Biochemist: The target is the putative non-heme bromoperoxidase BpoC from Actinomycetes: MLIPTHPDSTTVLDVEVTGSGEPLLLIAGMSAHREMWTDELLGALTRHFEVAVYDHRGIGGSSRAEGAFTIADLAGDASGVLDGLGWDTAHVLGTSMGGMVAQELVLAHPDRVRSLVLGCTTAGGPGAIGTSGALRLVEAIASRDAARVARTAFEVNLSPEFCSGDGAFDRFTRSSTLRKVPSAVVAYQAAACGGHDTRDRLATISVPTTVIHGDVDEVIGVAEGERLAAGIPGATLERWPGVGHMFWWERPEQTAEITIRTAKSARA

The starting nanobody, numbered sequentially, is: QVQLVESGGGLVQAGGSLRLSCAASGSDFKDFMMGWYRQAPGKQRELVAAIFSTELLEYADSVKGRFTLSRDNAKNTVYLQMNSLKPEDTAVYYCNVIGRFSYWGQGTQVTVSS

A model of the two together, with the target as the first chain:
């Protein structure tokens, strides 16, 4: 369904809702369309939740991005999705850039978020982001070599163990290229991530929160997940040995179990 | 890898001009996406101007028509020309490679007095 997210904006987001149960909003990362959540994760979640997935502005079926935006702007979009669905509250799972969006969402609208799962993400700040993998991906994009970008994105986003699986590269490239993602939108998203900083506000997050982080994540180092969990009162940390950035691809059932467990800690 | 140094900040009266420089060392960065961000006290860091490609330059709405971003590949330097400065432009200004998610330097202070 198409949801206008702001009364004075042309931003209209393409949202898909499936399953039954308590409302759960999934917020995707940079350069991702909603089909990258995988059938395995969505199948597990939709047995327990009414699950909403959506394309960020400029992605897939959503309206064009009118220019640069902030993480806070994307959090306003997420709030608008809740409004358009008639969801007074929801559980939220955000990964990578979507985890940054989820942080700004709960900080701006704490009464709209029932529980929070923050995956492979950071609160920002000096030294918070910037690994050899992130730089390799920037260099691959700058080379304008599509094959190098595809190979680098696969190797940087997924663990060595996952990458060695039969057909793993083909599965990743088919999924990641299912829809075109405009390079300008990726650039806007990367710039938005560069401005993200919630460090001084994390202590005000009062909803049940779980942080998930793979310990071989080459995009956002596991220390960022550790700092994030330490900064949010009562948060638990799921630190997963040998798991890369796209942890929900590598451990879809465990991701669903954590999401269900975190939601059960919420008060109605 | 790429080391970046911001310079050119200072105190200026409203309506004045400043030129910020972002000098890179350690790598040729002519093909990198570069951005100027600013952070006023108590506010989040915001993108002010960016060069995403030779064909895509972006400016925050608040600075369009007043700020101009340019690149000097011979000096490995990106410039931000800031004209018609306003007190609300007062902030610490930072440059970085967009998408690198790396250490931010100390920046350069711009103060615009009325």
């Amino acid at each position: 369904m198409l949801i206008p997210t702001h009364p004075d904006s042309t931003t209209v987001l393409d949202v898909e809702v499936t399953g039954s149960g308590e409302p759960l909003l999934l917020i995707a990362g940079m350069s991702a369309h909603r089909e990258m959540w995988t059938d395995e994760l969505l199948g597990a979640l939709t047995r327990h939740f009414e699950v909403a997935v959506y394309d960020h502005r400029g992605i897939g079926g959503s309206s064009r991005a009118e220019g640069a935006f902030t993480i806070a702007d994307l959090a306003g979009d997420a709030s608008g999705v809740l409004d358009g669905l008639g969801w007074d509250t929801a559980h939220v799972l955000g990964t990578s850039m979507g985890g940054m969006v989820a942080q700004e969402l709960v900080l701006a609208h704490p009464d709209r978020v029932r529980s929070l799962v923050l995956g492979c993400t950071t609160a920002g700040g000096p030294g918070a982001i910037g690994t050899s993998g992130a730089l390799r991906l920037v260099e691959a994009i700058a080379s304008r070599d599509a094959a190098r970008v595809a190979r680098t994105a696969f190797e940087v986003n997924l663990s060595p163990e996952f990458c060695s699986g039969d057909g793993a590269f083909d599965r990743f490239t088919r999924s990641s290229t299912l829809r075109k993602v405009p390079s300008a939108v990726v650039a806007y998203q990367a710039a938005a991530c560069g401005g993200h900083d919630t460090r001084d506000r994390l202590a005000t997050i009062s909803v049940p929160t779980t942080v998930i982080h793979g310990d071989v994540d080459e995009v956002i180092g596991v220390a960022e997940g550790e700092r994030l969990a330490a900064g949010i009162p009562g948060a638990t940390l799921e630190r997963w040995p040998g798991v890369g950035h796209m942890f929900w691809w590598e451990r879809p059932e465990q991701t669903a179990e954590i999401t269900i467990r975190t939601a059960k800690s919420a008060r109605a | 890898q790429v080391q970046l140094v911001e310079s050119g900040g200072g105190l200026v009266q409203a309506g004045g001009s400043l030129r910020l420089s972002c000098a890179a060392s350690g790598s040729d960065f002519k093909d990198f996406m570069m951005g100027w961000y600013r952070q006023a006290p108590g506010k989040q860091r915001e993108l002010v101007a960016a060069i995403f490609s030779t064909e895509l330059l972006e400016y925050a709405d608040s600075v369009k028509g007043r700020f101009t971003l340019s690149r000097d590949n011979a000096k490995n330097t990106v410039y931000l020309q800031m004209n018609s400065l306003k007190p609300e432009d007062t902030a610490v200004y930072y440059c970085n490679v967009i998408g690198r998610f790396s250490y931010w330097g100390q920046g350069t202070q711009v103060t615009v007095s009325s």

Structural biologist: All structures and binding effects here are predicted by a model, and none is an experimental finding.

Biochemist: The first step replaces binder residues: F to L at position 32, L to R at 56 and S to M at 102. What do the originals touch?

Structural biologist: F32 rests on the target's E139 and A142, L56 on A184, and S102 forms a backbone hydrogen bond with I129. The variant is predicted to bind worse. It has no reliable pose, so contacts cannot explain why.

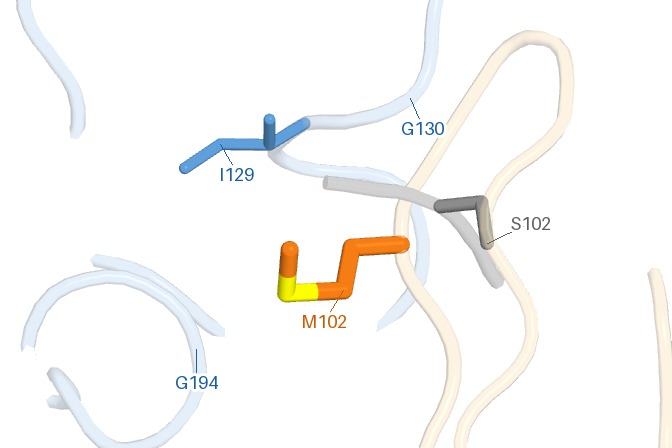
S to M at position 102 near I129 and G130, with the old side chain gray, the new orange and target residues blue. Here and below, any dashes link polar atoms that lie close in one sampled model; a bond that most other predictions lack is treated as absent in the text.

Biochemist: What about F to Y at both 52 and 101, with S to T at 102?

Structural biologist: F52 in CDR2 covers the target's A187, Y188 and A191; F101 in CDR3 meets I129 and C193. Predicted affinity falls, and the pose is uncertain. Added hydroxyls may suit these largely nonpolar patches poorly.

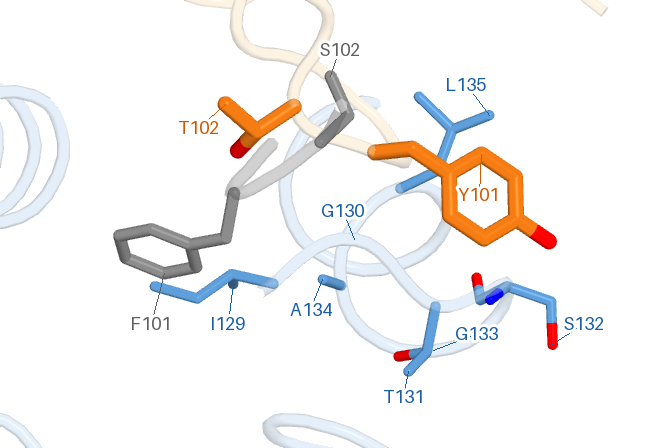
F to Y at 101 and S to T at 102, overlaid on the earlier pose near I129 and G130.

Biochemist: And F to G at 52, with Y to F at 103?

Structural biologist: Unlike the well-packed F52, Y103 only grazes the target, at I129. This pair comes out behind in the prediction. No clear pose emerges, though glycine plausibly leaves the ring's patch uncovered.

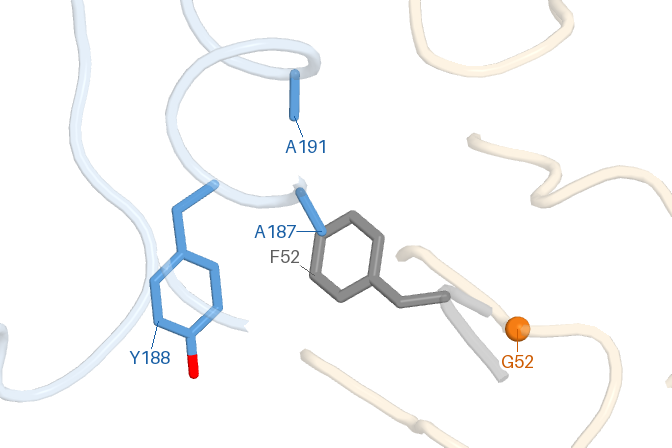
F to G at 52, overlaid on the earlier pose beside A187, Y188 and A191.

Biochemist: S to L at 53, with F to W at 101?

Structural biologist: S53 has no consistent target contact, while F101 lies against I129 and C193. The design is less likely to bind, by the model. Tryptophan may be too bulky, but the placement is too doubtful to tell.

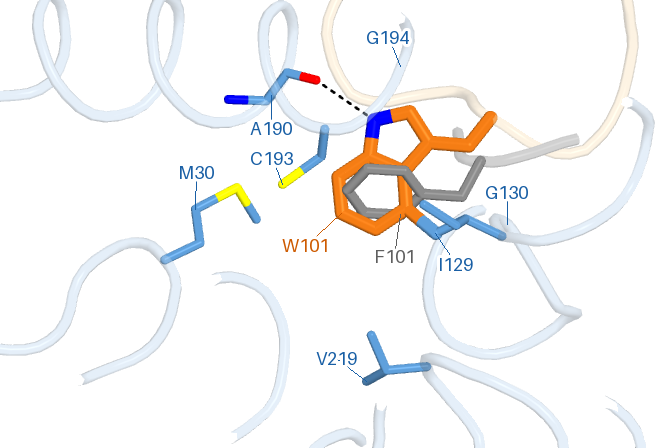
F to W at 101 near I129, C193 and G194.

Biochemist: E to L at 58, with F to L at 101?

Structural biologist: E58 touches and hydrogen-bonds to the target's Y188. Predicted affinity drops, with no dependable pose. Leucine cannot make that bond, which may contribute.

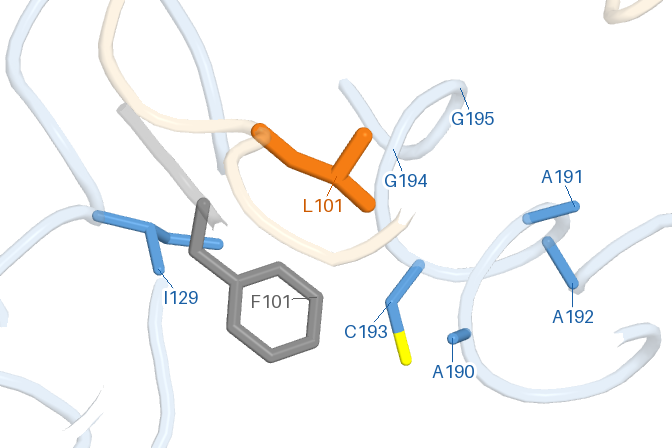
F to L at 101, overlaid on the earlier pose near I129 and C193.

Biochemist: Suppose F to L at 101 comes with D to G at 31?

Structural biologist: D31 in CDR1 merely brushes the target's A142. This variant is predicted to bind worse, and its unsettled pose offers no explanation. The starting design remains the baseline.

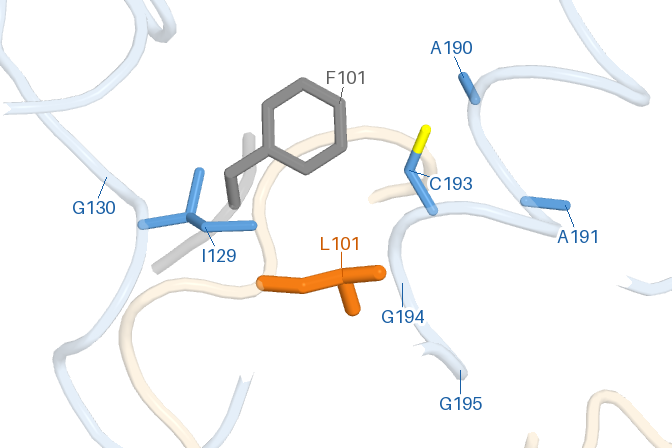
F to L at 101, overlaid on the earlier pose near I129, C193 and G194.

Biochemist: What about F to V at 52, R to A at 100 and F to L at 101?

Structural biologist: Both rings are packed against the target, whereas R100 skims L135 and V138. Predicted affinity rises sharply, making this the baseline. V52 retains only A187, A100 grazes V138, and L101 lightly touches T122, C193, G194 and I220. The binder's F32 gains V138. Removing a long, charged arginine beside nonpolar residues may let CDR3 settle, though no replacement is isolated.

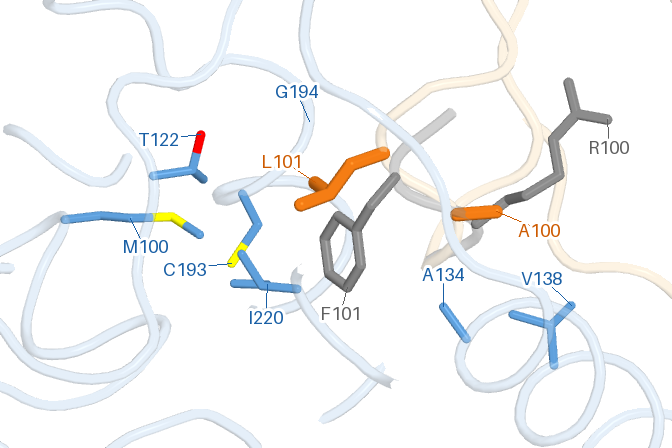
R to A at 100 and F to L at 101 near A134, V138, C193 and I220.

Biochemist: From there, S to G at 27 and A to V at 100?

Structural biologist: S27 just reaches the target's E139, and A100 just reaches V138. The variant comes out far behind in the prediction and lacks a trustworthy pose. Branched valine might crowd the helix, or glycine might loosen CDR1.

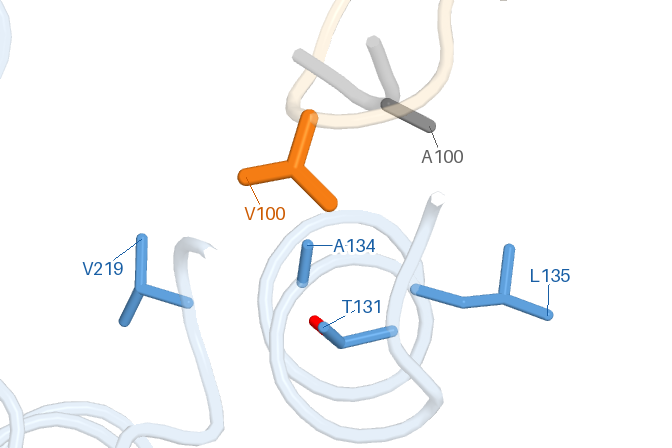
A to V at 100, overlaid on the earlier pose near A134 and L135.

Biochemist: L to F at 101, with S to M at 102?

Structural biologist: L101 has only those light contacts, and S102 brushes the target's A128, I129 and G130. This design is more likely to bind, by the model, and becomes the baseline. F101 packs against the target's M100, C193 and I220, and M102 against A128 through G130. The binder's A100 gains A134, while V52 loses A187. Larger hydrophobic side chains probably fill this region better, although methionine also featured in the first step, where the surrounding residues differed.

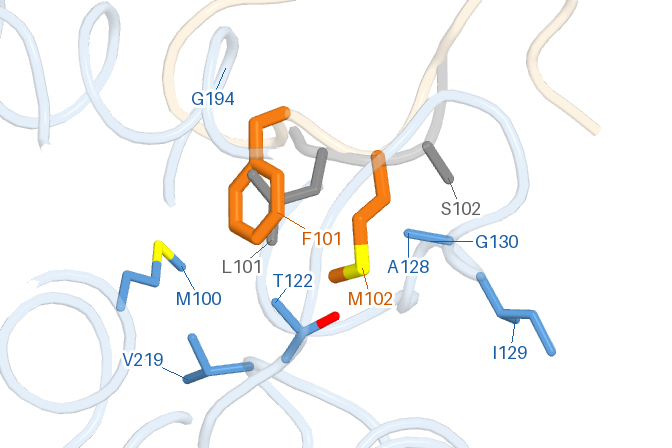
L to F at 101 and S to M at 102 near the target's M100, A128, I129 and G130.

Biochemist: M to F at 33, with M to S at 102?

Structural biologist: M33 sits on the target's A187, and M102 along the I129 loop. Predicted affinity falls. F33 hardly reaches A187, and A100 loses A134. S102 hydrogen-bonds to the backbone of I129 and G130, apparently without making up for the lost packing.

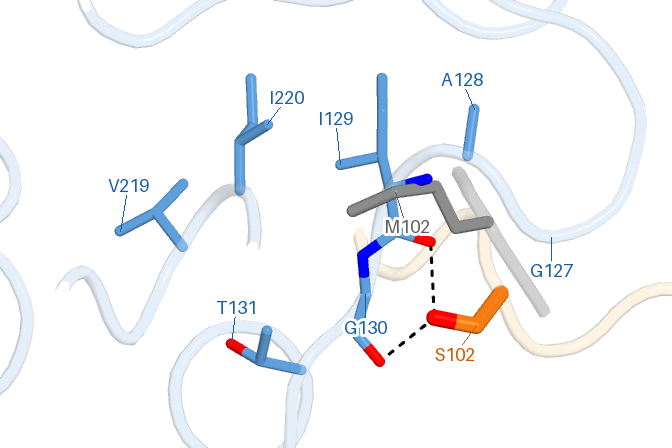
M to S at 102 beside A128, I129 and G130.

Biochemist: And M to S at 102 with E to D at 58?

Structural biologist: E58 contacts the target's A68 and Y188, hydrogen-bonding to the latter. The pair is predicted to bind worse. Shorter D58 keeps Y188 but loses A68, S102 bonds to the I129 backbone, and the binder's R45 loses its hydrogen bond to G194. Both steps removing M102 fall behind, suggesting its bulk helps, though neither isolates it.

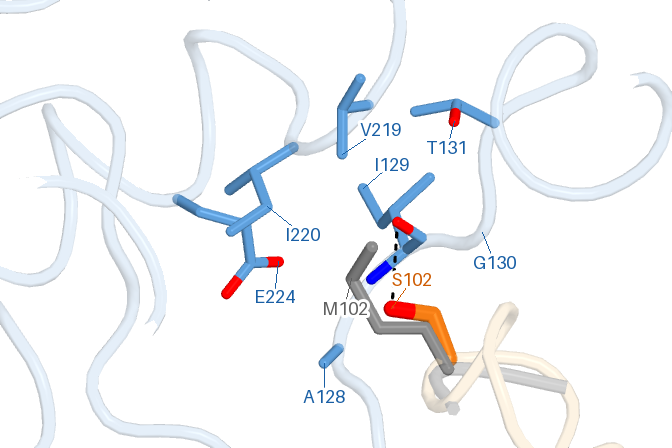
M to S at 102 near A128, I129 and T131.

Biochemist: F to L at 32, with I to V at 98?

Structural biologist: F32 spans the target's V138, E139 and A142; I98 in CDR3 covers A190 and A191. Predicted affinity falls steeply. L32 keeps only V138, while V98 retains both alanines. Despite added framework contacts, the smaller side chains probably fit these helices less snugly.

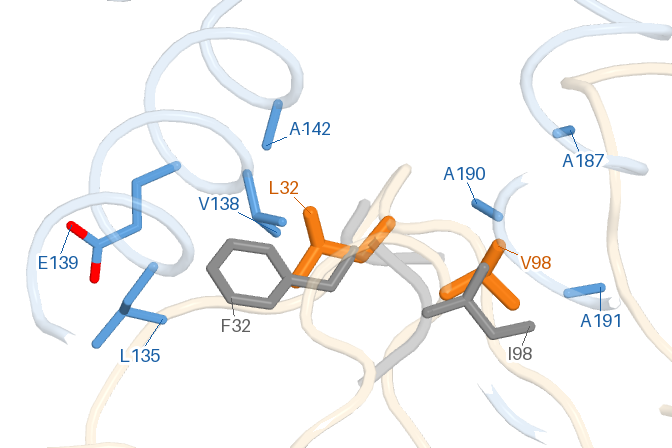
F to L at 32 and I to V at 98 near V138, E139, A142, A190 and A191.

Biochemist: What if I to V at 98 accompanies T to S at 54?

Structural biologist: T54 in CDR2 hydrogen-bonds to the target's R144. The variant is far less likely to bind, by the model, and has no convincing pose. Valine at 98 recurs in both large losses, hinting that isoleucine's extra carbon matters, but it never appears alone.

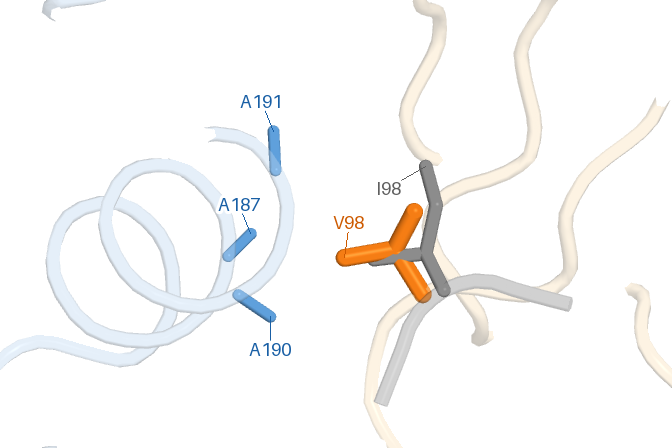
I to V at 98 beside A187, A190 and A191.

Biochemist: F to H at 32, L to N at 56 and F to T at 101?

Structural biologist: F32 covers its helical patch, L56 grazes Y188, and F101 meets the target's M100, C193 and I220. This set comes out far behind in the prediction. H32 hydrogen-bonds to E139 but loses V138, N56 brushes A184, and T101 bonds to the backbone of G127 through I129. The new hydrogen bonds seem a poor exchange for hydrophobic packing.

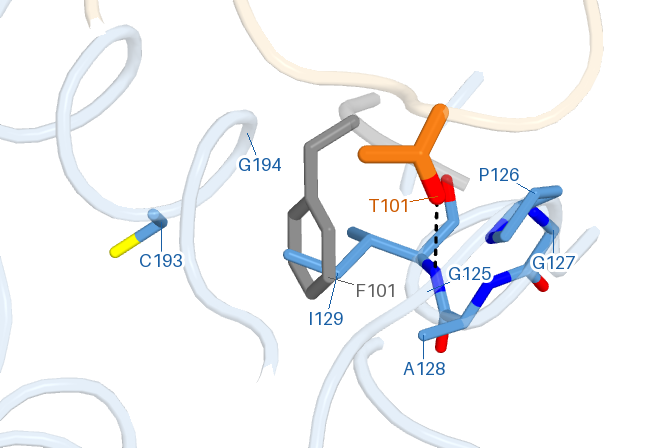
F to T at 101 near G127, A128 and I129.

Biochemist: S to Y at 27, with V to F at 52?

Structural biologist: In the baseline, S27 hydrogen-bonds to the target's E139, and V52 touches Y188. The variant is predicted to bind better, and both replacements stay. Y27 keeps the bond and adds packing on L135 and E139, while F52 covers A187, Y188 and A191 again. L56 regains A184 and A100 packs on V138, though F101 loses the target's M100 and I220. Both rings plausibly help by covering more helix surface.

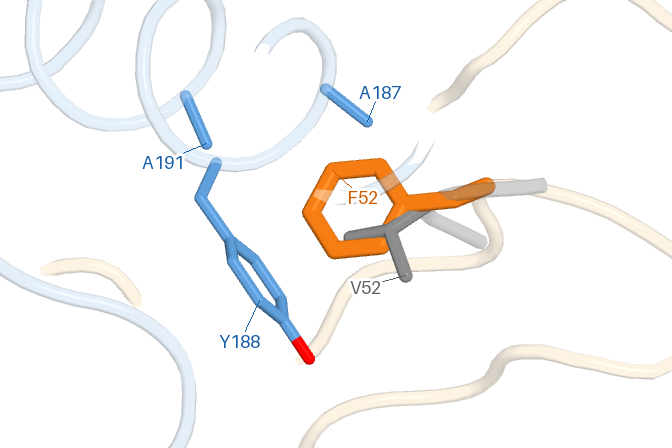
V to F at 52 against A187, Y188 and A191.

Biochemist: Which design is best overall?

Structural biologist: That one, with a confidently modelled interface and predicted affinity far above the start: QVQLVESGGGLVQAGGSLRLSCAASGYDFKDFMMGWYRQAPGKQRELVAAIFSTELLEYADSVKGRFTLSRDNAKNTVYLQMNSLKPEDTAVYYCNVIGAFMYWGQGTQVTVSS

Its net replacements are S to Y at 27, R to A at 100 and S to M at 102.

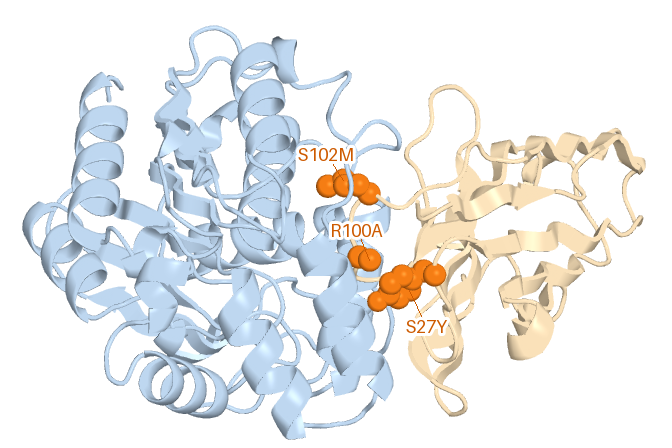
The final complex, target pale blue and binder pale orange, with side chains that differ from the start as orange spheres.

Biochemist: So what does this target want from a binder?

Structural biologist: The predictions favor mostly hydrophobic coverage of two helices and the neighboring loops, though every step mixes replacements. On one helix, the binder's Y27 and F32 cover the stretch from L135 to A142, and a small A100 fits against A134 and V138. On the other, M33, F52, L56 and I98 cover the alanine-rich face from A184 to A191. F101 meets C193, and M102 lies against G130. Framework residues Y37 and W104 flank G194, while Y27, Y37 and E58 supply hydrogen bonds.

The predictions lean against arginine or valine at 100, shrinking F32 or I98, and trading hydrophobic packing at 101 or 102 for small polar side chains.